# Replacing residues in a minibinder against a SoxZ domain protein

The binder covers a surface of beta strands and adjoining loops, where exposed backbone, hydrophobic side chains and charged groups lie close together. This surface belongs to the target, a sulphur oxidation protein SoxZ domain-containing protein from unclassified Nitrospirota, of which the sequence may represent one domain. Every structure and binding outcome here is computed, and nothing has been measured.

Target sequence: MAQVTAPTIILKSGYKKGNNVEVRVKVKYNSTTGLKFVDGKFLPADKPADYISKVEIFYGKELVSQFDLTAATSPNPLFRFRLTLDRAEPIKAVVTNNGGQKAETAQAVSF

Starting binder, 81 residues: GKEKKKELIKKANEALEKLGLLEYRVIYFEDEDDNGTSSPVYEAGDFNPNERKLTYLAFDLDEISEEELRAIIKARFGIDL

Each variant makes one replacement in the incumbent, the best design so far.

## 1. D60->Q

What is the expected affinity change for D60->Q, in a binder loop?

Prediction: None to speak of, so the starting design remains the incumbent.

D60 forms a backbone hydrogen bond with target A72 and rests against T73 and S74. The longer, neutral glutamine only grazes these residues. Binder I72 also leaves target T70, while binder P49 gains contact with target V64, which may offset the losses.

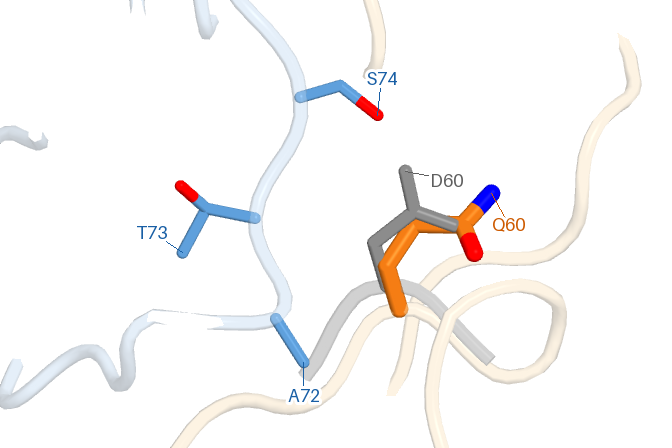
D60->Q beside target A72, T73 and S74, with the old side chain gray, the new one orange and target residues blue. Throughout, dashed lines are the polar contacts of just the one model drawn; some don't hold up in repeat predictions, and the text doesn't count them.

## 2. L57->F

Hypothetically, would L57->F, in the binder's fourth strand, make binding worse or better?

Prediction: Worse.

L57 lies against target D68, between binder residues that pair with the target's backbone. With phenylalanine, the complex cannot be modelled reliably. A rigid ring may fit this spot poorly.

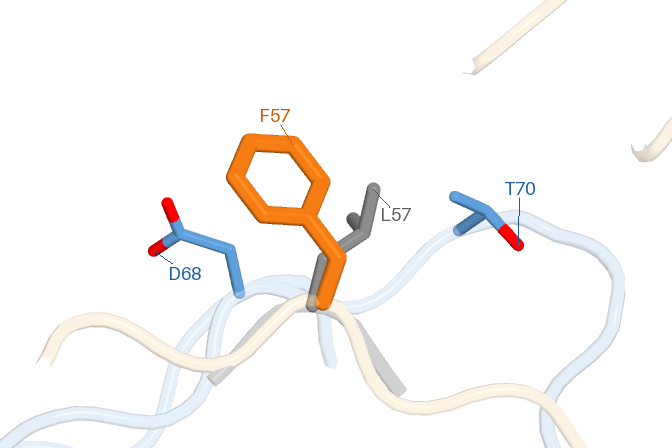
L57->F near target D68 and T70, with the variant laid onto the earlier design's pose.

## 3. E43->W

Does E43->W, in the binder's third strand, leave binding intact?

Prediction: No, it impairs binding.

E43 lies against target R80 and forms a salt bridge with it. Tryptophan is bulky and has no negative charge to offer the arginine. Either property could be responsible, as the variant has no dependable pose to inspect.

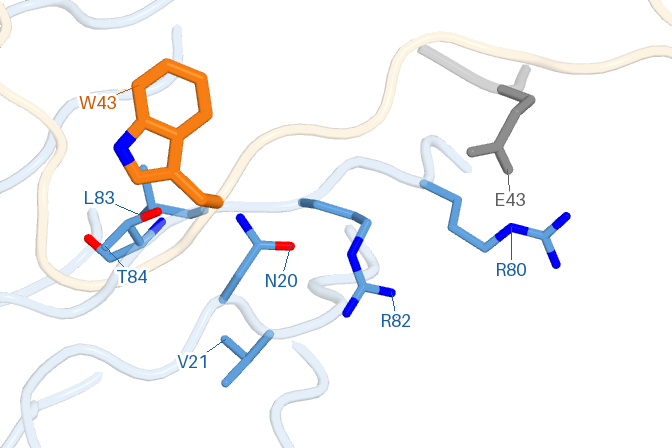
E43->W, laid onto the earlier design's pose, near target N20, V21, R80, R82, L83 and T84.

## 4. L54->M

Suppose L54->M were introduced into the fourth strand. What would happen to binding?

Prediction: It would likely improve, and this variant becomes the incumbent.

The backbone of L54 hydrogen-bonds to target S65. M54 instead pairs backbone to backbone with target V64 and Q66, although binder D60 loses its bond to target A72. The flexible, unbranched methionine may let the strand settle more neatly against its partner.

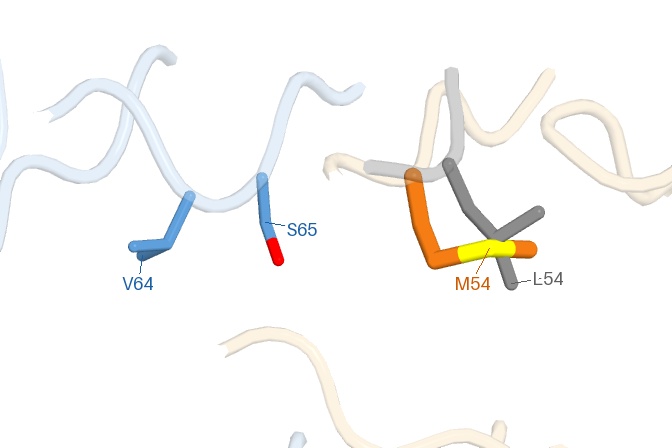
L54->M beside target V64 and S65.

## 5. L57->F

Tell me whether L57->F affects binding now that the binder carries M54.

Prediction: It seems to, and binding weakens greatly.

Leucine again contacts target D68, and phenylalanine again leaves the binder's placement uncertain. The nearby methionine apparently does nothing to accommodate the ring.

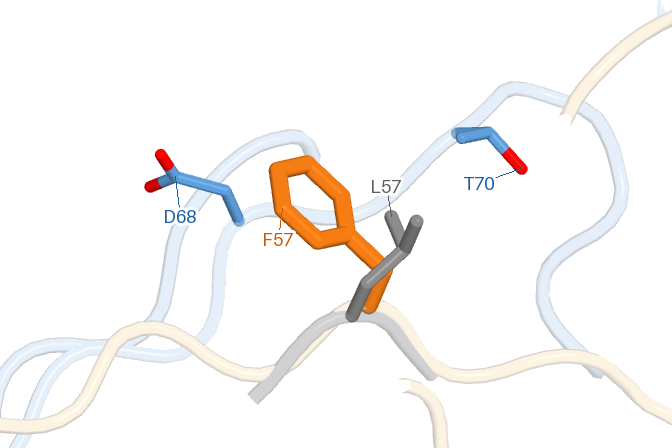
L57->F near target D68 and T70.

## 6. M54->F

Does the M54->F variant bind the target more tightly than the incumbent does?

Prediction: No, less tightly.

The backbone bonds to target V64 and Q66 disappear, and F54 only brushes S65 and Q66. Binder K53 gains a salt bridge with target E62, evidently too little to compensate. Hydrophobicity alone seems insufficient at position 54, where a ring may obstruct strand pairing.

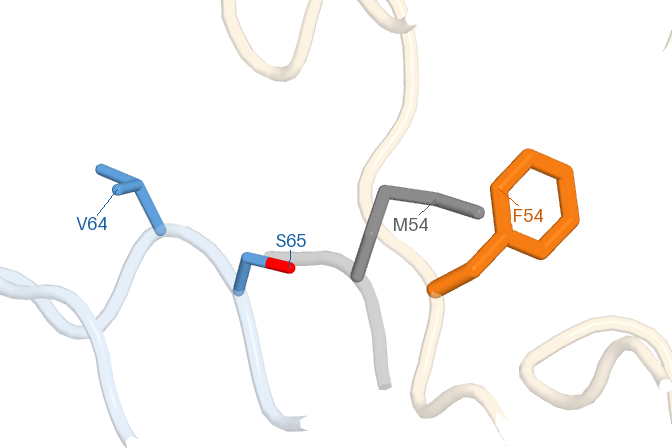
M54->F beside target V64 and S65.

## 7. K53->L

What is the expected affinity change for K53->L, in the loop before the fourth strand?

Prediction: A large decrease.

K53 rests against target L63 and V64. Leucine might seem a natural partner for them, yet no trustworthy pose emerges. Lysine may be useful because its long carbon chain can cover these residues while its charged tip stays in water.

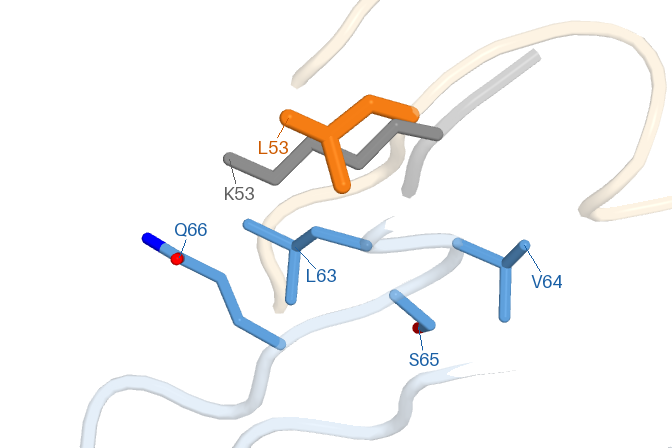
K53->L near target L63, V64, S65 and Q66.

## 8. N48->H

Hypothetically, would the loop replacement N48->H make this binder worse or better at binding?

Prediction: Worse.

N48 makes only glancing contact with target T84, and histidine has no consistent target partner. So small a difference in contacts does not explain the decline.

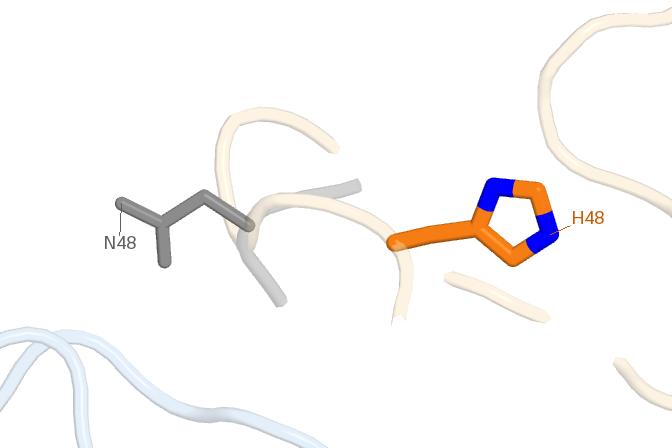
N48->H, with the old binder laid onto the new pose and no target residue close enough to draw.

## 9. T55->L

Does T55->L, in the fourth strand, leave binding intact?

Prediction: No, it impairs binding severely.

T55 sits against target Q66, whereas the leucine variant has no reliable docking position. Threonine favors strand geometry and offers a small, partly polar surface to the glutamine. The larger, nonpolar leucine plausibly gives up both advantages.

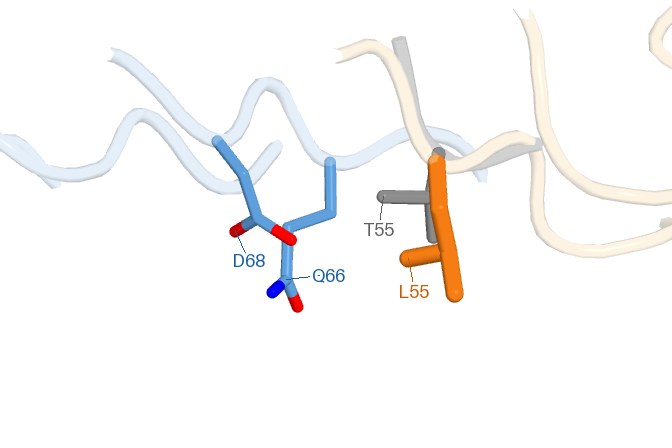
T55->L near target Q66 and D68.

## 10. M54->Q

Suppose M54->Q were introduced into the binder. What would happen to its binding?

Prediction: It would probably weaken.

Q54 keeps the backbone bonds to target V64 and Q66, but binder D60 loses a hydrogen bond to target S74. Pairing alone therefore cannot account for methionine's advantage. Taken with leucine and phenylalanine, this suggests a preference for a side chain that is both unbranched and nonpolar.

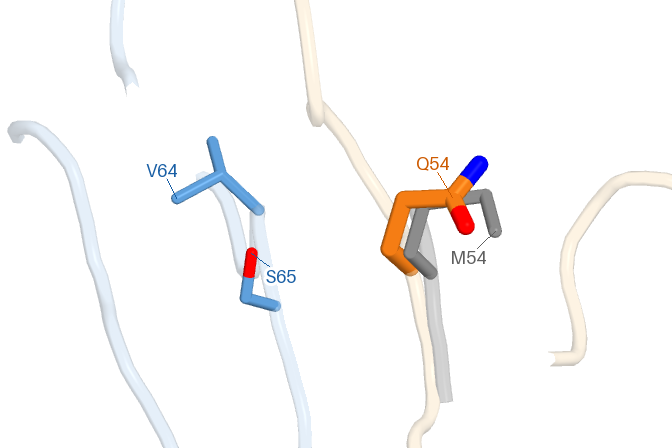
M54->Q beside target V64 and S65.

## 11. L57->V

Tell me whether L57->V affects how the binder binds the target.

Prediction: It seems to, and binding weakens sharply.

Valine generally suits strands, but substituting it for the leucine against target D68 leaves the pose unresolved. Since both a smaller and a larger hydrophobic residue fare poorly, leucine's particular reach and shape probably matter.

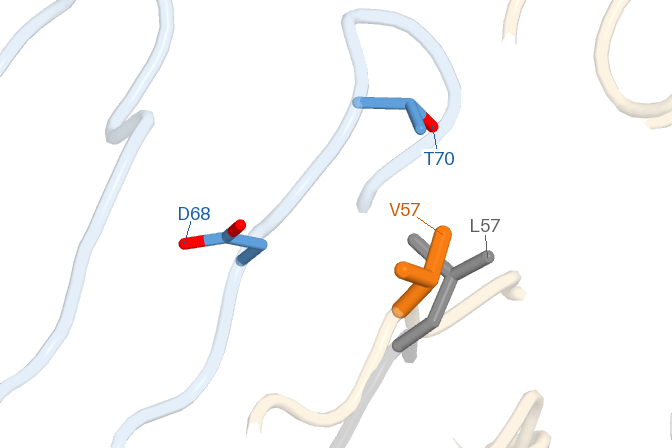
L57->V near target D68 and T70.

## 12. E63->D

Does the loop variant E63->D bind more tightly than the incumbent does?

Prediction: No, less tightly.

Binder E63 spans target A72, T73 and S74, while aspartate reaches only A72. Binder I64 also loses contact with A72. Binder D46 now touches target R82, and binder D60 regains its backbone bond to A72, but these gains appear insufficient. With charge unchanged, shorter reach is the likely cost.

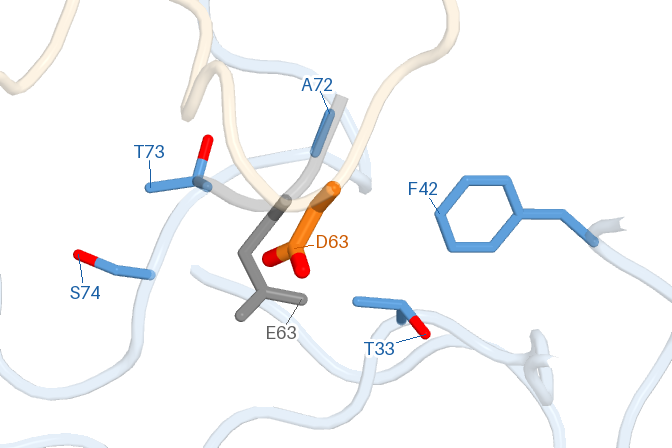
E63->D near target T33, F42, A72, T73 and S74.

## 13. F29->S

What is the expected affinity change for F29->S, in the loop after the binder's first strand?

Prediction: A large increase, making this variant the incumbent, with M54 retained.

Neither side chain touches the target consistently. Elsewhere, salt bridges form from binder E32 to target R80 and from binder D34 to target K26. Binder F47 meets target S65, while M54 loses its backbone bond to V64. The effect appears indirect: a small polar residue may let the loop position the nearby acids better.

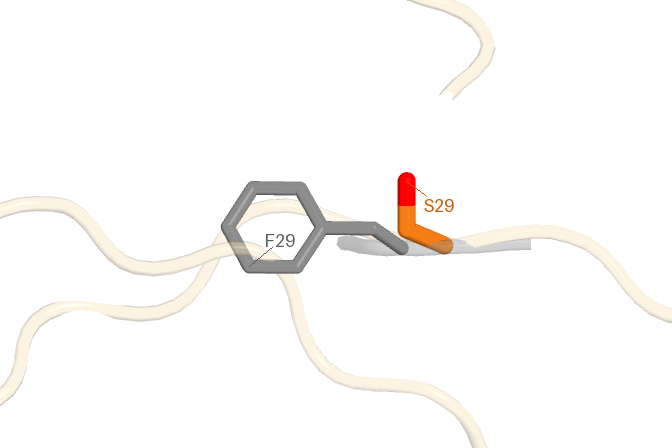
F29->S, with no target residue close enough to draw.

## 14. A58->R

Hypothetically, would A58->R, in the fourth strand, make binding worse or better?

Prediction: Much worse.

Both residues pair with the backbone of target D68. Arginine also reaches target L69 and F79 and hydrogen-bonds to the backbone of L78. However, the binder shifts, losing its salt bridges from E32 to R80 and from D34 to K26, along with the contact between its P40 and target P77. Making room for the long side chain seems to cost more than its new contacts provide.

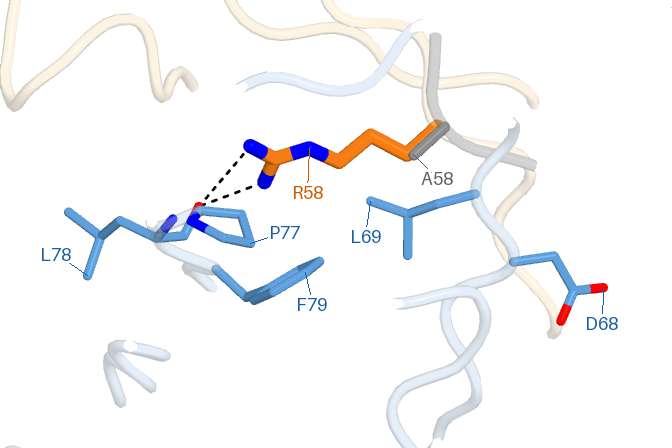
A58->R among target D68, L69, P77, L78 and F79.

## 15. N50->Q

Does the loop replacement N50->Q leave binding intact?

Prediction: Yes, essentially untouched, and the incumbent keeps N50.

Both amides merely skim target D86. Binder A44 gains contact with target F81, while binder D46 loses a hydrogen bond to target N20. This peripheral position seems to tolerate the extra length.

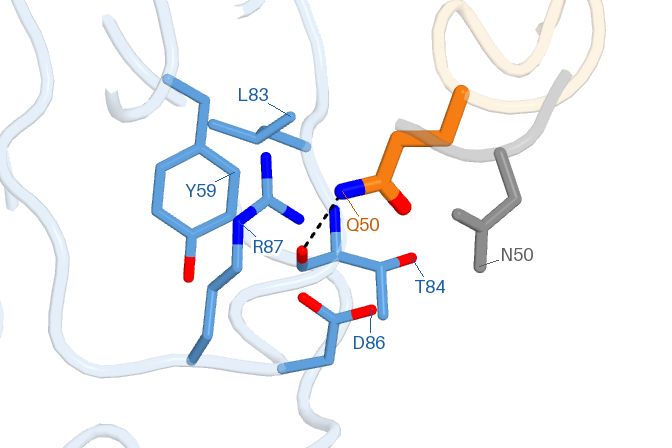
N50->Q near target Y59, L83, T84, D86 and R87.

## 16. Y56->N

Suppose Y56->N were introduced into the fourth strand. What would happen to binding?

Prediction: It would probably weaken a great deal.

Y56 pairs with the backbone of target Q66 and D68 and lies against F67. With asparagine, no convincing pose is found. It could make the same backbone bonds in principle, but it lacks an aromatic surface for F67 and is less suited to strands.

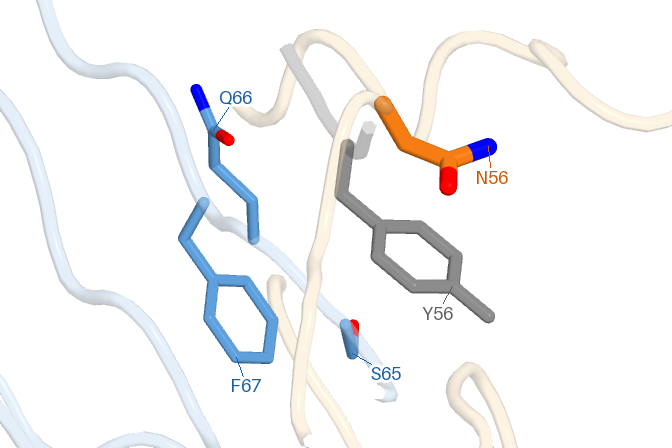
Y56->N near target S65, Q66 and F67, with the variant laid onto the earlier design's pose.

## 17. D60->T

Tell me whether D60->T affects how the binder binds the target.

Prediction: It seems to, and binding weakens drastically.

In the incumbent, D60 touches target T73 and hydrogen-bonds to S74, including its backbone. Threonine makes only faint contact with A72, T73 and S74, and binder E63 loses hold of T73 and S74. Glutamine was tolerated in the starting design, so lost charge may not be the whole explanation. Threonine's branching could disturb the loop, or D60 may matter more in this background.

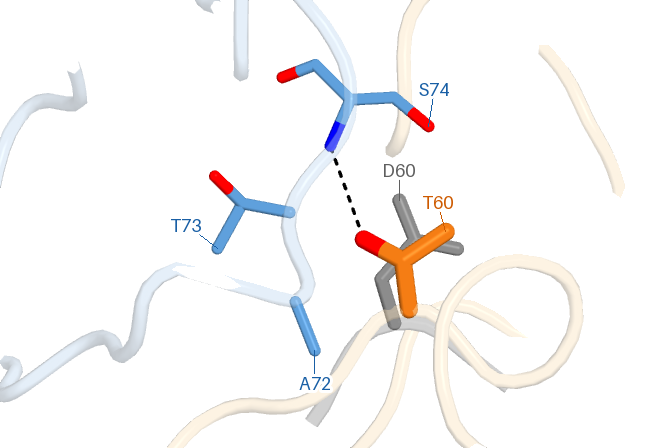
D60->T beside target A72, T73 and S74.

## 18. E43->D

Does the E43->D variant bind the target more tightly than the incumbent does?

Prediction: Yes, more tightly, and it becomes the incumbent.

Aspartate preserves both the contact and the salt bridge with target R80. Binder P40, V41 and A44 gain contacts with target N76, R80 and F81, respectively. Meanwhile, binder D46 loses its bond to target N20, and binder F47 leaves S65 and F81. Unlike tryptophan, aspartate keeps the negative charge, and its shorter chain may let the third strand sit closer.

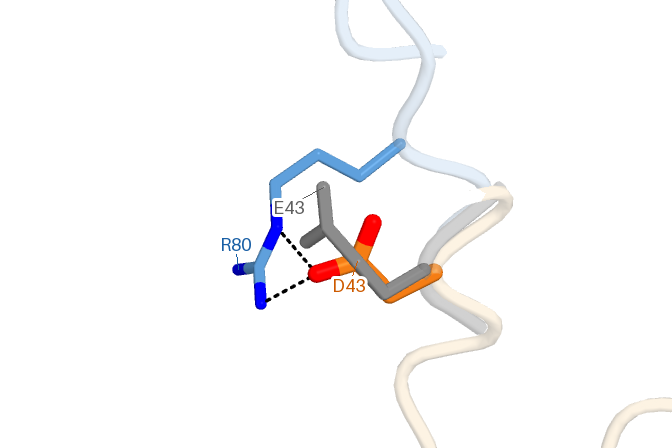
E43->D beside target R80.

## What this target wants from a binder

The best design combines L54->M, F29->S and E43->D. It is predicted to bind far better than the starting design, and its interface is modelled with confidence.

Final binder: GKEKKKELIKKANEALEKLGLLEYRVIYSEDEDDNGTSSPVYDAGDFNPNERKMTYLAFDLDEISEEELRAIIKARFGIDL

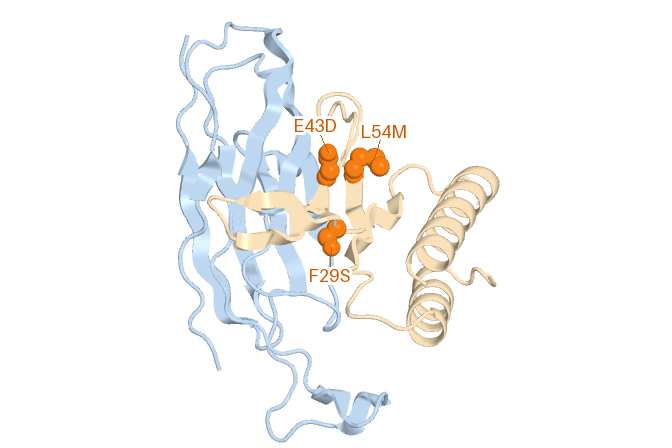
The final complex, with the target pale blue, the binder pale orange and side chains that differ from the start as orange spheres.

The predictions favor an interface built on backbone pairing. Binder P40, Y42 and A44 pair with target L78 and R80, while binder M54, Y56 and A58 pair with target V64, Q66 and D68. Among the side chains tried along that fourth strand, the preferences are flexible, nonpolar methionine at 54, compact threonine at 55, aromatic tyrosine at 56 against target F67, leucine at 57 and small alanine at 58.

Around this core, the models favor complementary charges: binder E32 and D43 for target R80, binder D34 for target K26, and binder R76 for target D68. They also favor the long binder K53 over target L63 and V64, and binder D60 and E63 beside the target loop from A72 to S74. Acid length depends on the site, with aspartate preferred at 43 and glutamate at 63. Away from direct contact, serine is preferred to phenylalanine at 29.

The predictions argue against large rings at 43, 54 and 57, a long side chain at 58, leucine at 53 or 55, and histidine at 48. They also disfavor glutamine at 54, shrinking 56 or 57, and threonine at 60. Extra contacts at one position appear to be of little use if they push the rest of the binder out of place.